# Mutating a nanobody against a Runella DUF2442 protein

The target is a DUF2442 domain-containing protein from Runella.

Target sequence: MTQLQGYIGIQPTIKKIGFTSGGKMSVEFLDGRKIVTPLNRFPSIEKLSAQQRKAWQIIDGIMFSFVDCDEVYHISQLLGKDEFEK

Starting nanobody, numbered sequentially rather than by an antibody scheme: QVQLVESGGGLVQAGGSLRLSCAASGFTISGMVAHWYRQAPGKEREWVAAIGTLGSNIHYADSVKGRFTISRDNAKNTVYLQMNSLKPEDTAVYYCNVRDYRFRRRATHYWGQGTQVTVSS

The two are predicted to dock like this:
């Protein structure tokens, strides 16, 4: 039996960025996947105000940043890879 | 030869409206996130609004939400700020900012020289 399962061949494209009451960041994708992560490994995000965190931006579907933030984050960083440095 | 130029500022009565424009020359803004900032005399510059590269992901500072509308026309290489229901507290120099996040870990910023908005009571 052969059956295609999972998200093979489906581009993980960011839909929105959110923040939980427990101080975690959520990244939701267009395909319904969601990654929730603590912010202790993202100090430049952790220091943002609530207003700044609400003002997120998506770049090319796979990167994100915020108002008054010069750092750019790739979705691969959520899973332990650095696509800027391959 | 690369520049952003704001226009549309001026003197207006409280409750009135103005439309600011920010035209880019020497480069294309279509891949960049656009922002409006303002700075009143004696105050720090504050963020006002942001709009994503394709015209989505629109955000406003709480002080202007419901009164201001940011928009962009990538074909005209221009960003706009429609300001309605203006208050004396909106008096400031308004700055256009675009940020290029592409191909790098840190954004490259482009700033205009600003346009004065004065709201009289």
């Amino acid at each position: 039996m052969t059956q295609l399962q999972g998200y093979i061949g489906i581009q993980p494209t960011i839909k929105k960025i959110g923040f939980t009451s427990g101080g975690k960041m959520s990244v939701e994708f267009l395909d319904g996947r969601k990654i929730v992560t603590p912010l202790n490994r993202f100090p430049s995000i952790e220091k943002l105000s609530a207003q700044q965190r609400k003002a997120w931006q998506i770049i090319d579907g796979i990167m994100f940043s915020f108002v008054d933030c010069d750092e750019v984050y790739h979705i691969s960083q959520l899973l332990g890879k650095d696509e800027f440095e391959k | 030869q690369v520049q952003l130029v704001e226009s549309g500022g001026g003197l207006v009565q409280a409750g009135g409206s103005l439309r600011l424009s920010c035209a880019a020359s020497g480069f294309t803004i279509s891949g960049m996130v656009a922002h409006w900032y303002r700075q009143a005399p004696g105050k720090e510059r504050e963020w006002v609004a942001a709009i994503g590269t394709l015209g989505s992901n629109i955000h406003y500072a709480d002080s202007v939400k419901g009164r201001f509308t940011i928009s962009r026309d990538n074909a005209k290489n221009t960003v706009y700020l429609q300001m309605n229901s203006l208050k004396p507290e909106d008096t400031a120099v308004y700055y256009c900012n675009v940020r290029d996040y592409r191909f790098r870990r840190r954004a490259t910023h482009y700033w205009g020289q600003g346009t004065q908005v004065t709201v009289s009571s």

All structures and binding outcomes here are a model's predictions, not measurements.

## CDR3 and the target's acidic residues

The first variant combined H35I, R105M and R106K. The binder's Arg105 had formed salt bridges to target Asp82 and Glu85, a backbone hydrogen bond to Val72 and a contact with Phe84. His35 had only grazed target Val67, and Arg106 the stretch from Asp70 to Val72. Computed binding went down, and no reliable pose emerged. Methionine cannot form salt bridges, which may have contributed.

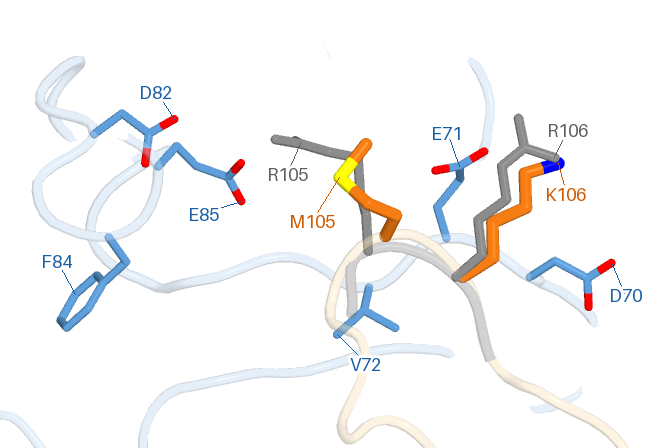
R105M and R106K, with old side chains in gray and new ones in orange, near target Asp70, Val72, Asp82 and Glu85 in blue. Throughout, dashed lines are the polar contacts of just the one model drawn; the text follows the consensus of the predictions, so the two can differ.

Next came G52I, S56G and R106T. Gly52 and Ser56 had sat at the edge of target Gln57, and Arg106 loosely beside target Asp70 to Val72. This variant ranked far lower than the start and could not be placed confidently. Crowding by isoleucine at a former glycine is one possible cause.

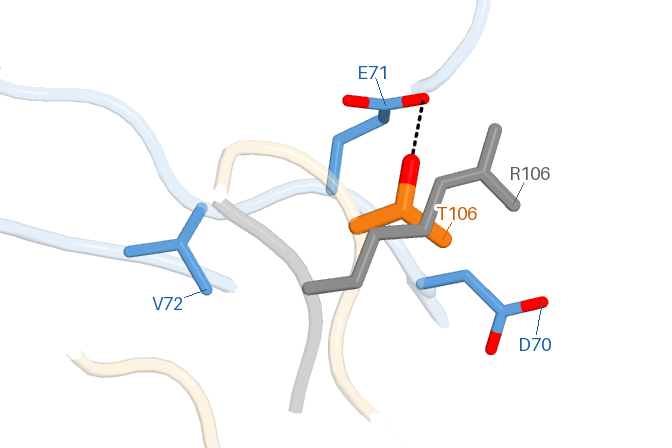
R106T beside target Asp70, Glu71 and Val72.

Y101K alone replaced a CDR3 ring that lay against target Ile59, Ser65 and Val72. It was predicted to be severely damaging, leaving no dependable pose. This partly hydrophobic patch probably suits a broad aromatic surface better than a flexible, charged chain.

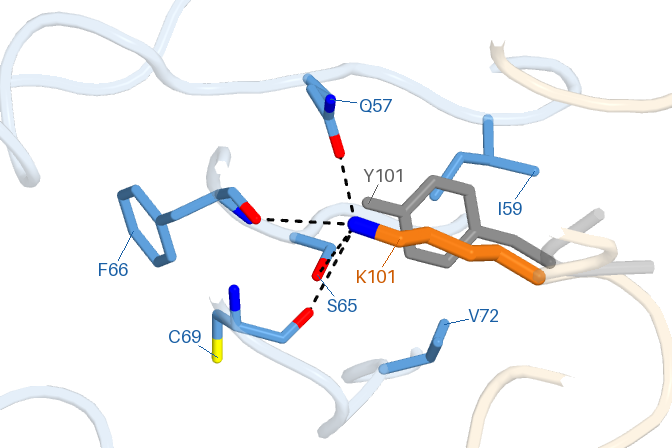
Y101K with target Ile59, Ser65 and Val72.

## Around target Gln57, Val67 and Asp70

H35W enlarged the CDR1 histidine that just reached target Val67. It was predicted to be tolerated, ranking about level with the start, and was not kept. Trp35 met target Gln57, Phe66 and Val67, and binder Tyr37 gained contact with Val67, but binder Arg99 lost its salt bridge to target Asp68. The gains and the loss may have cancelled.

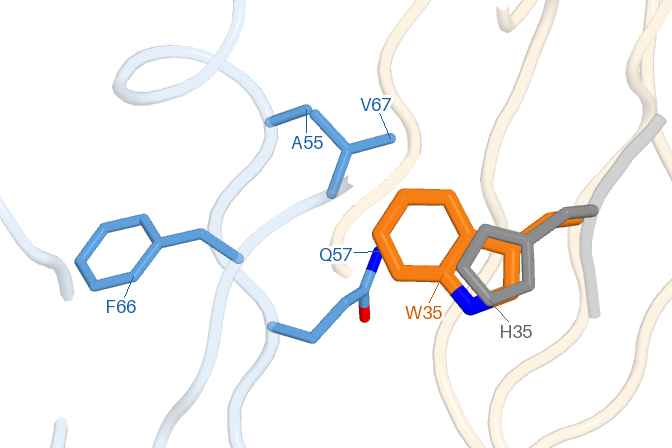
H35W facing target Gln57, Phe66 and Val67.

I51V shortened a CDR2 residue in marginal contact with target Gln57. Computed binding went up, making this the best design so far. Valine's contact was just as marginal, so the contacts at this position do not explain the gain.

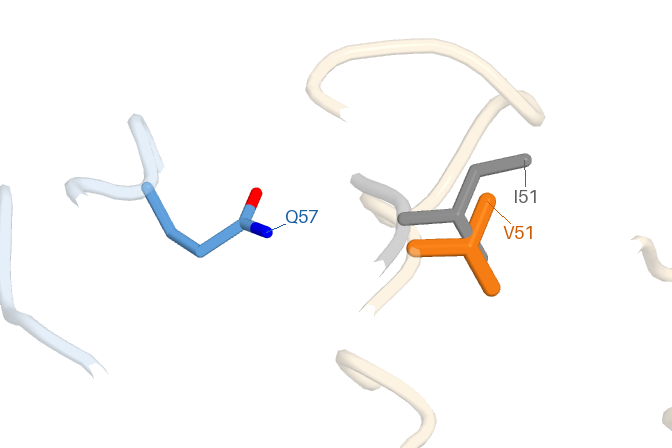
I51V next to target Gln57.

On that background, V51I restored the isoleucine near target Gln57, together with R105G and H109Y. Arg105 had engaged target Glu71, Val72, Asp82 and Phe84, while His109 had hydrogen-bonded to target Asp70. The variant ranked far lower, with no convincing complex. Besides undoing the previous gain, it removed a long side chain and may have loosened CDR3.

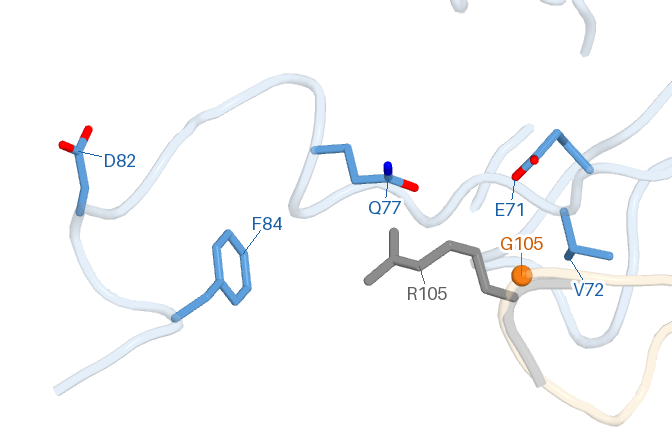
R105G among target Glu71, Val72, Asp82 and Phe84.

R106E reversed the charge of an arginine that, in the Val51 design, formed salt bridges to target Asp70 and Glu71. Computed binding went down. Glu106 kept only faint contact with target Asp70 and Val72, as would be expected of an acid placed beside an acidic stretch.

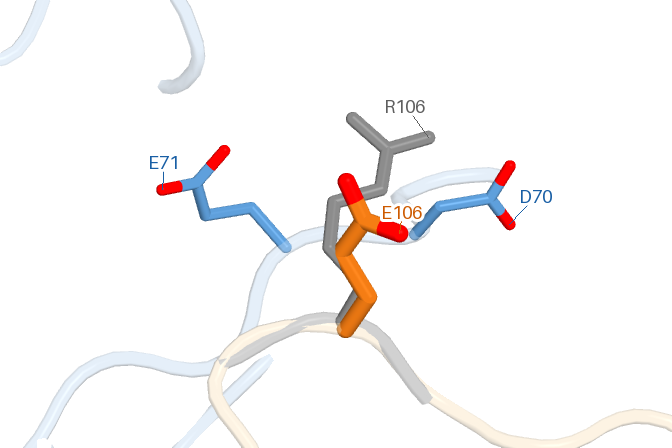
R106E opposite target Asp70 and Glu71.

H35W was then tried on the Val51 design, where His35 had no persistent target contact. It ranked lower. Trp35 again reached target Gln57, Phe66 and Val67, while binder Tyr37 stopped packing against target Asp68. Both single H35W variants thus cost a neighbor a contact with Asp68, suggesting that the large ring came with a trade-off.

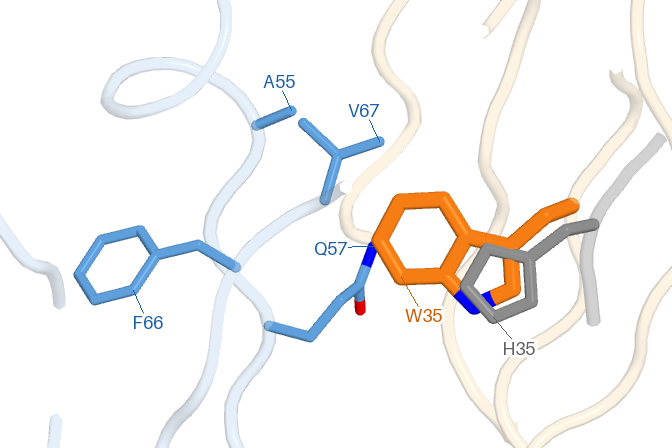
H35W near target Ala55, Gln57, Phe66 and Val67.

## CDR2, CDR3 and the surface around target Val72

Another variant combined H35W, D100K and F103W, at three positions without stable target contacts. Computed binding went up, and all three were carried forward. Trp35 took its familiar place, and Trp103 lay against target Val72, Tyr73, His74 and Gln77. Binder His59 gained contact with target Trp56. Binder Arg104 took over the salt bridge to target Asp82 from Arg105, which also let go of target Val72 and Phe84. Since H35W alone had ranked lower, the CDR3 pair evidently mattered. The reach of Trp103 is a plausible reason, though the charge reversal at position 100 was not tested separately.

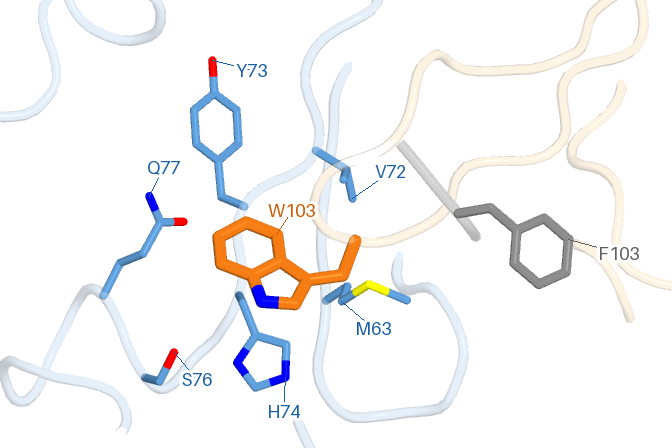
F103W near target Val72, Tyr73, His74 and Gln77, with the old binder laid onto the new pose.

L54S, S56D and R99I followed. Leu54 had no lasting target contact, Ser56 brushed target Gln57, and Arg99 by now formed a salt bridge to target Asp70. The set was predicted to be advantageous and became the best design so far. None of the new residues engaged the target appreciably, but Tyr101 gained a hydrogen bond to target Ser65 and contact with Glu71, and His109 a hydrogen bond to target Asp70. The benefit may have come indirectly, through how CDR3 settled.

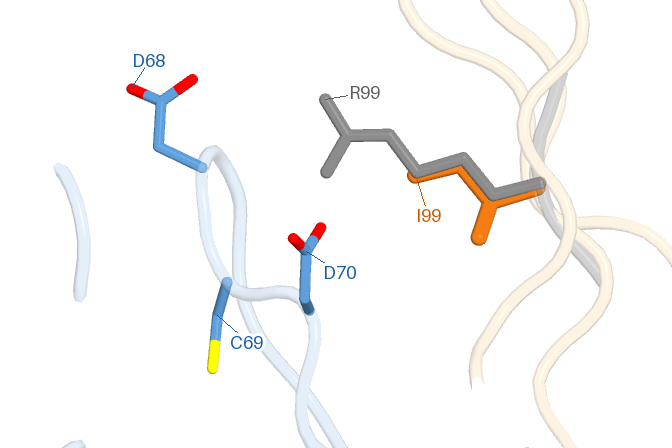
R99I beside target Asp68, Cys69 and Asp70.

G52W, W103A and A107Y were tried together. Gly52 had made a backbone hydrogen bond to target Gln57, Trp103 had rested on target His74 and Gln77, and Ala107 had skimmed target Asp70. Computed binding fell sharply, and the pose was uncertain. Removing the ring at 103 or forcing bulk into either small position could account for it.

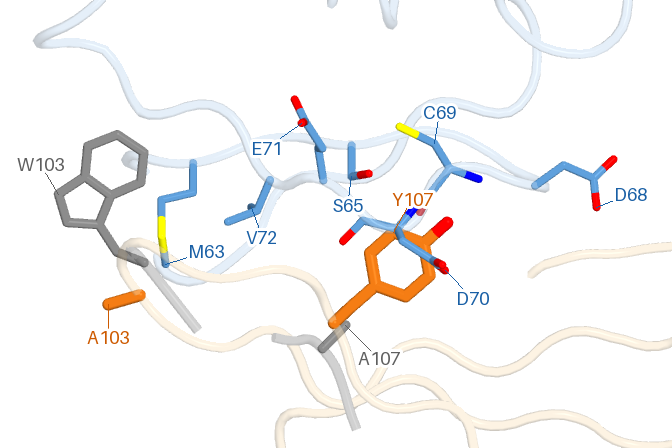
W103A and A107Y, laid onto the earlier design's pose, near target Met63, Asp70 and Val72.

G52A and Y101S changed that same glycine and a tyrosine that then covered target Ile59, Ser65 and Asp70 to Val72, with hydrogen bonds to Ser65 and the Cys69 backbone. The pair ranked far lower and gave no trustworthy structure. Serine keeps a hydroxyl but probably cannot span the patch, although alanine at 52 may share the blame.

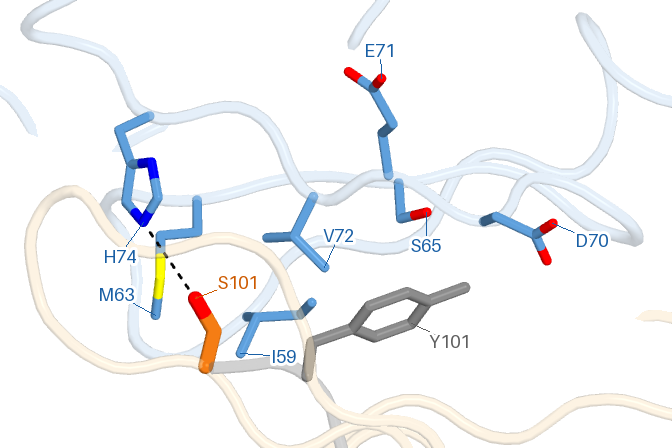
Y101S with target Ile59, Ser65, Glu71 and Val72.

S30R and A107S altered a CDR1 serine with no regular target contact and the alanine at the fringe of target Asp70. The variant ranked higher, and both mutations were kept. Arg30 found no steady partner, and Ser107 only grazed target Val72. Binder Trp103 gained target Met63, while Tyr101 lost its hydrogen bonds to target Ser65 and Cys69 and its contact with Asp70. These shifts do not clearly explain the gain, but they suggest that those hydrogen bonds were dispensable.

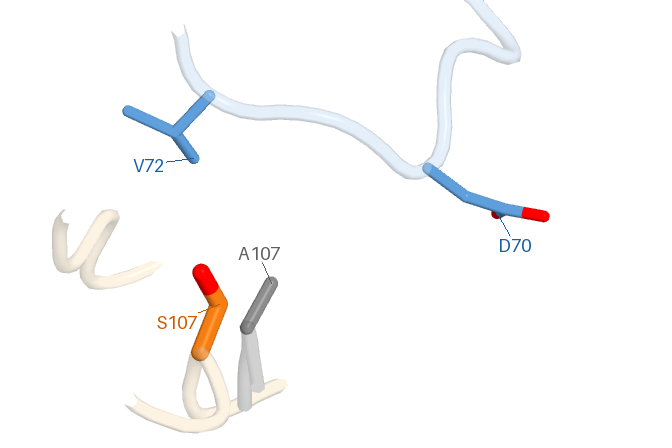
A107S near target Asp70 and Val72.

## The target strand from Trp56 to Ile59

V51L and R104Y replaced a valine that scarcely reached target Gln57 and an arginine that no longer held a steady target contact. Computed binding went down. Contacts at both positions were essentially unchanged and offer no explanation.

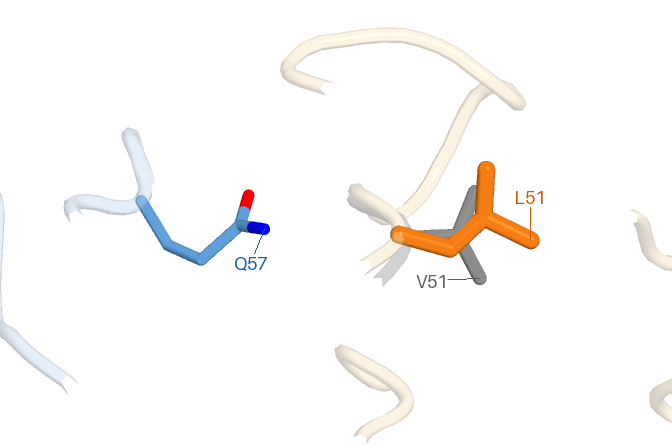
V51L next to target Gln57.

V33T, G52S and R102S came next. Val33 had leaned on target Gln57, Gly52 now touched it only lightly, and Arg102 brushed target Val72. The combination was predicted to be strongly damaging. Thr33 kept the Gln57 contact, Ser52 made a backbone hydrogen bond to it, and Ser102 stayed peripheral, but binder Trp35 lost target Phe66. Disturbed packing is possible, though so modest a change hardly explains so large a drop.

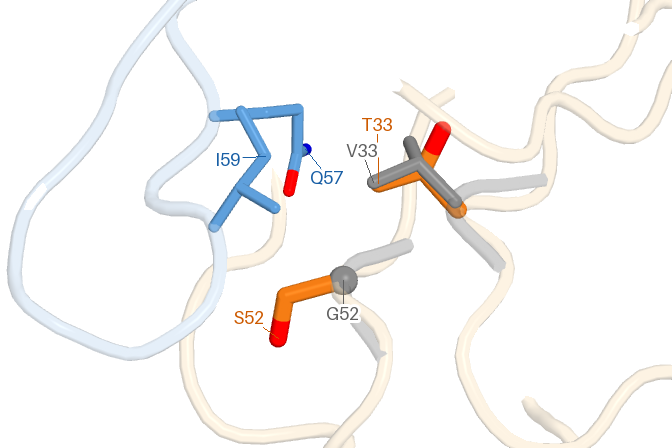
V33T and G52S beside target Gln57 and Ile59.

V33G, H59F and Y101L changed three contact residues. Val33 had met target Gln57, and Tyr101 target Ile59, Ser65 and Val72. His59 had hydrogen-bonded to the target backbone at Lys54 and Trp56 while resting against Ala55 and Trp56. The variant ranked far lower, with no well-defined pose. Phenylalanine cannot make those hydrogen bonds and the other two mutations reduce packing surface, so any of them could have contributed.

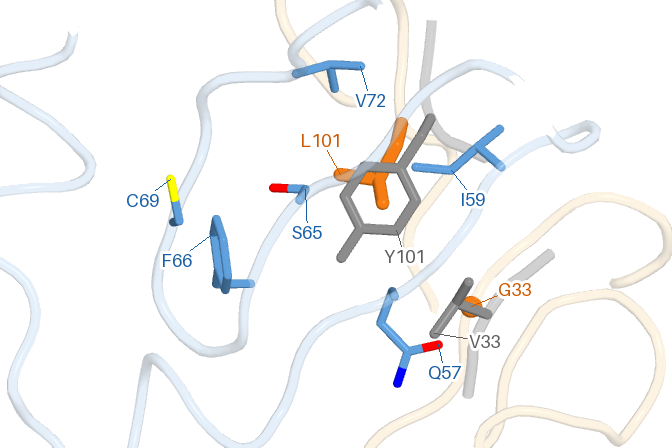
Y101L and V33G with target Gln57, Ile59, Ser65 and Val72.

W35V, N57D and W103D were also combined. Trp35 had covered target Gln57, Phe66 and Val67, and Trp103 target Met63, Val72, His74 and Gln77. The binder's Asn57 had touched target Trp56 and made a backbone hydrogen bond to target Gln57. Computed binding dropped steeply, and the binder could not be positioned reliably. Losing two large rings while adding negative charge near an acidic surface is a likely cause.

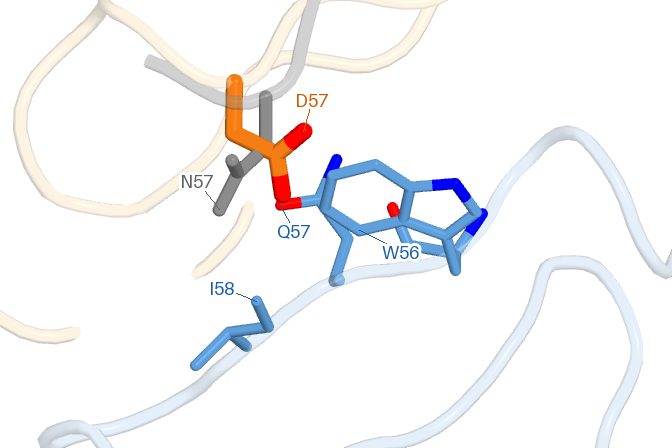
N57D, laid onto the earlier design's pose, beside target Trp56, Gln57 and Ile58.

## The whole interface

The best design overall carried S30R, H35W, I51V, L54S, S56D, R99I, D100K, F103W and A107S. It ranked far higher than the start, and its interface was predicted with confidence.

Final sequence: QVQLVESGGGLVQAGGSLRLSCAASGFTIRGMVAWWYRQAPGKEREWVAAVGTSGDNIHYADSVKGRFTISRDNAKNTVYLQMNSLKPEDTAVYYCNVIKYRWRRRSTHYWGQGTQVTVSS

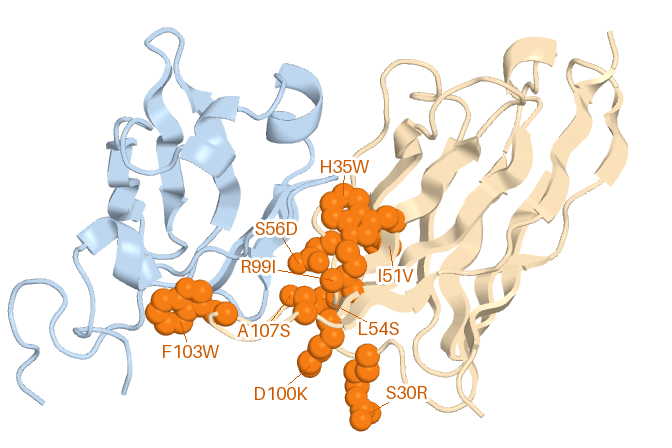
The final complex, with the target in pale blue, the binder in pale orange and side chains that differ from the start as orange spheres.

The predictions favor a largely aromatic binding face: Tyr101 on target Ile59, Ser65 and Val72, Trp103 on target Met63, Val72, His74 and Gln77, and Trp35 on target Gln57, Phe66 and Val67. Tyr101 has the clearest support, because replacing it alone with lysine was very costly. The two tryptophans were advantageous as part of one set, and Trp35 never helped alone.

Around these, the modelled interface uses Val33 and Asn57 against target Gln57, and a hydrogen-bonding His59 against the target backbone at Lys54 and Trp56. The framework, never mutated here, adds Tyr37 on target Val67 and Asp68, Trp47 on target Gln51, Ala55 and Val67, and a salt bridge from Asp62 to target Lys54.

The predictions also favor valine over isoleucine or leucine at binder position 51, and argue against an acid at 106 or losing the ring at 101. Glycine looks safest at 52, since every variant that replaced it ranked far lower, though always with other mutations present. Salt bridges were a less dependable guide, as those from Arg99 and Arg105 were given up in variants whose computed binding went up.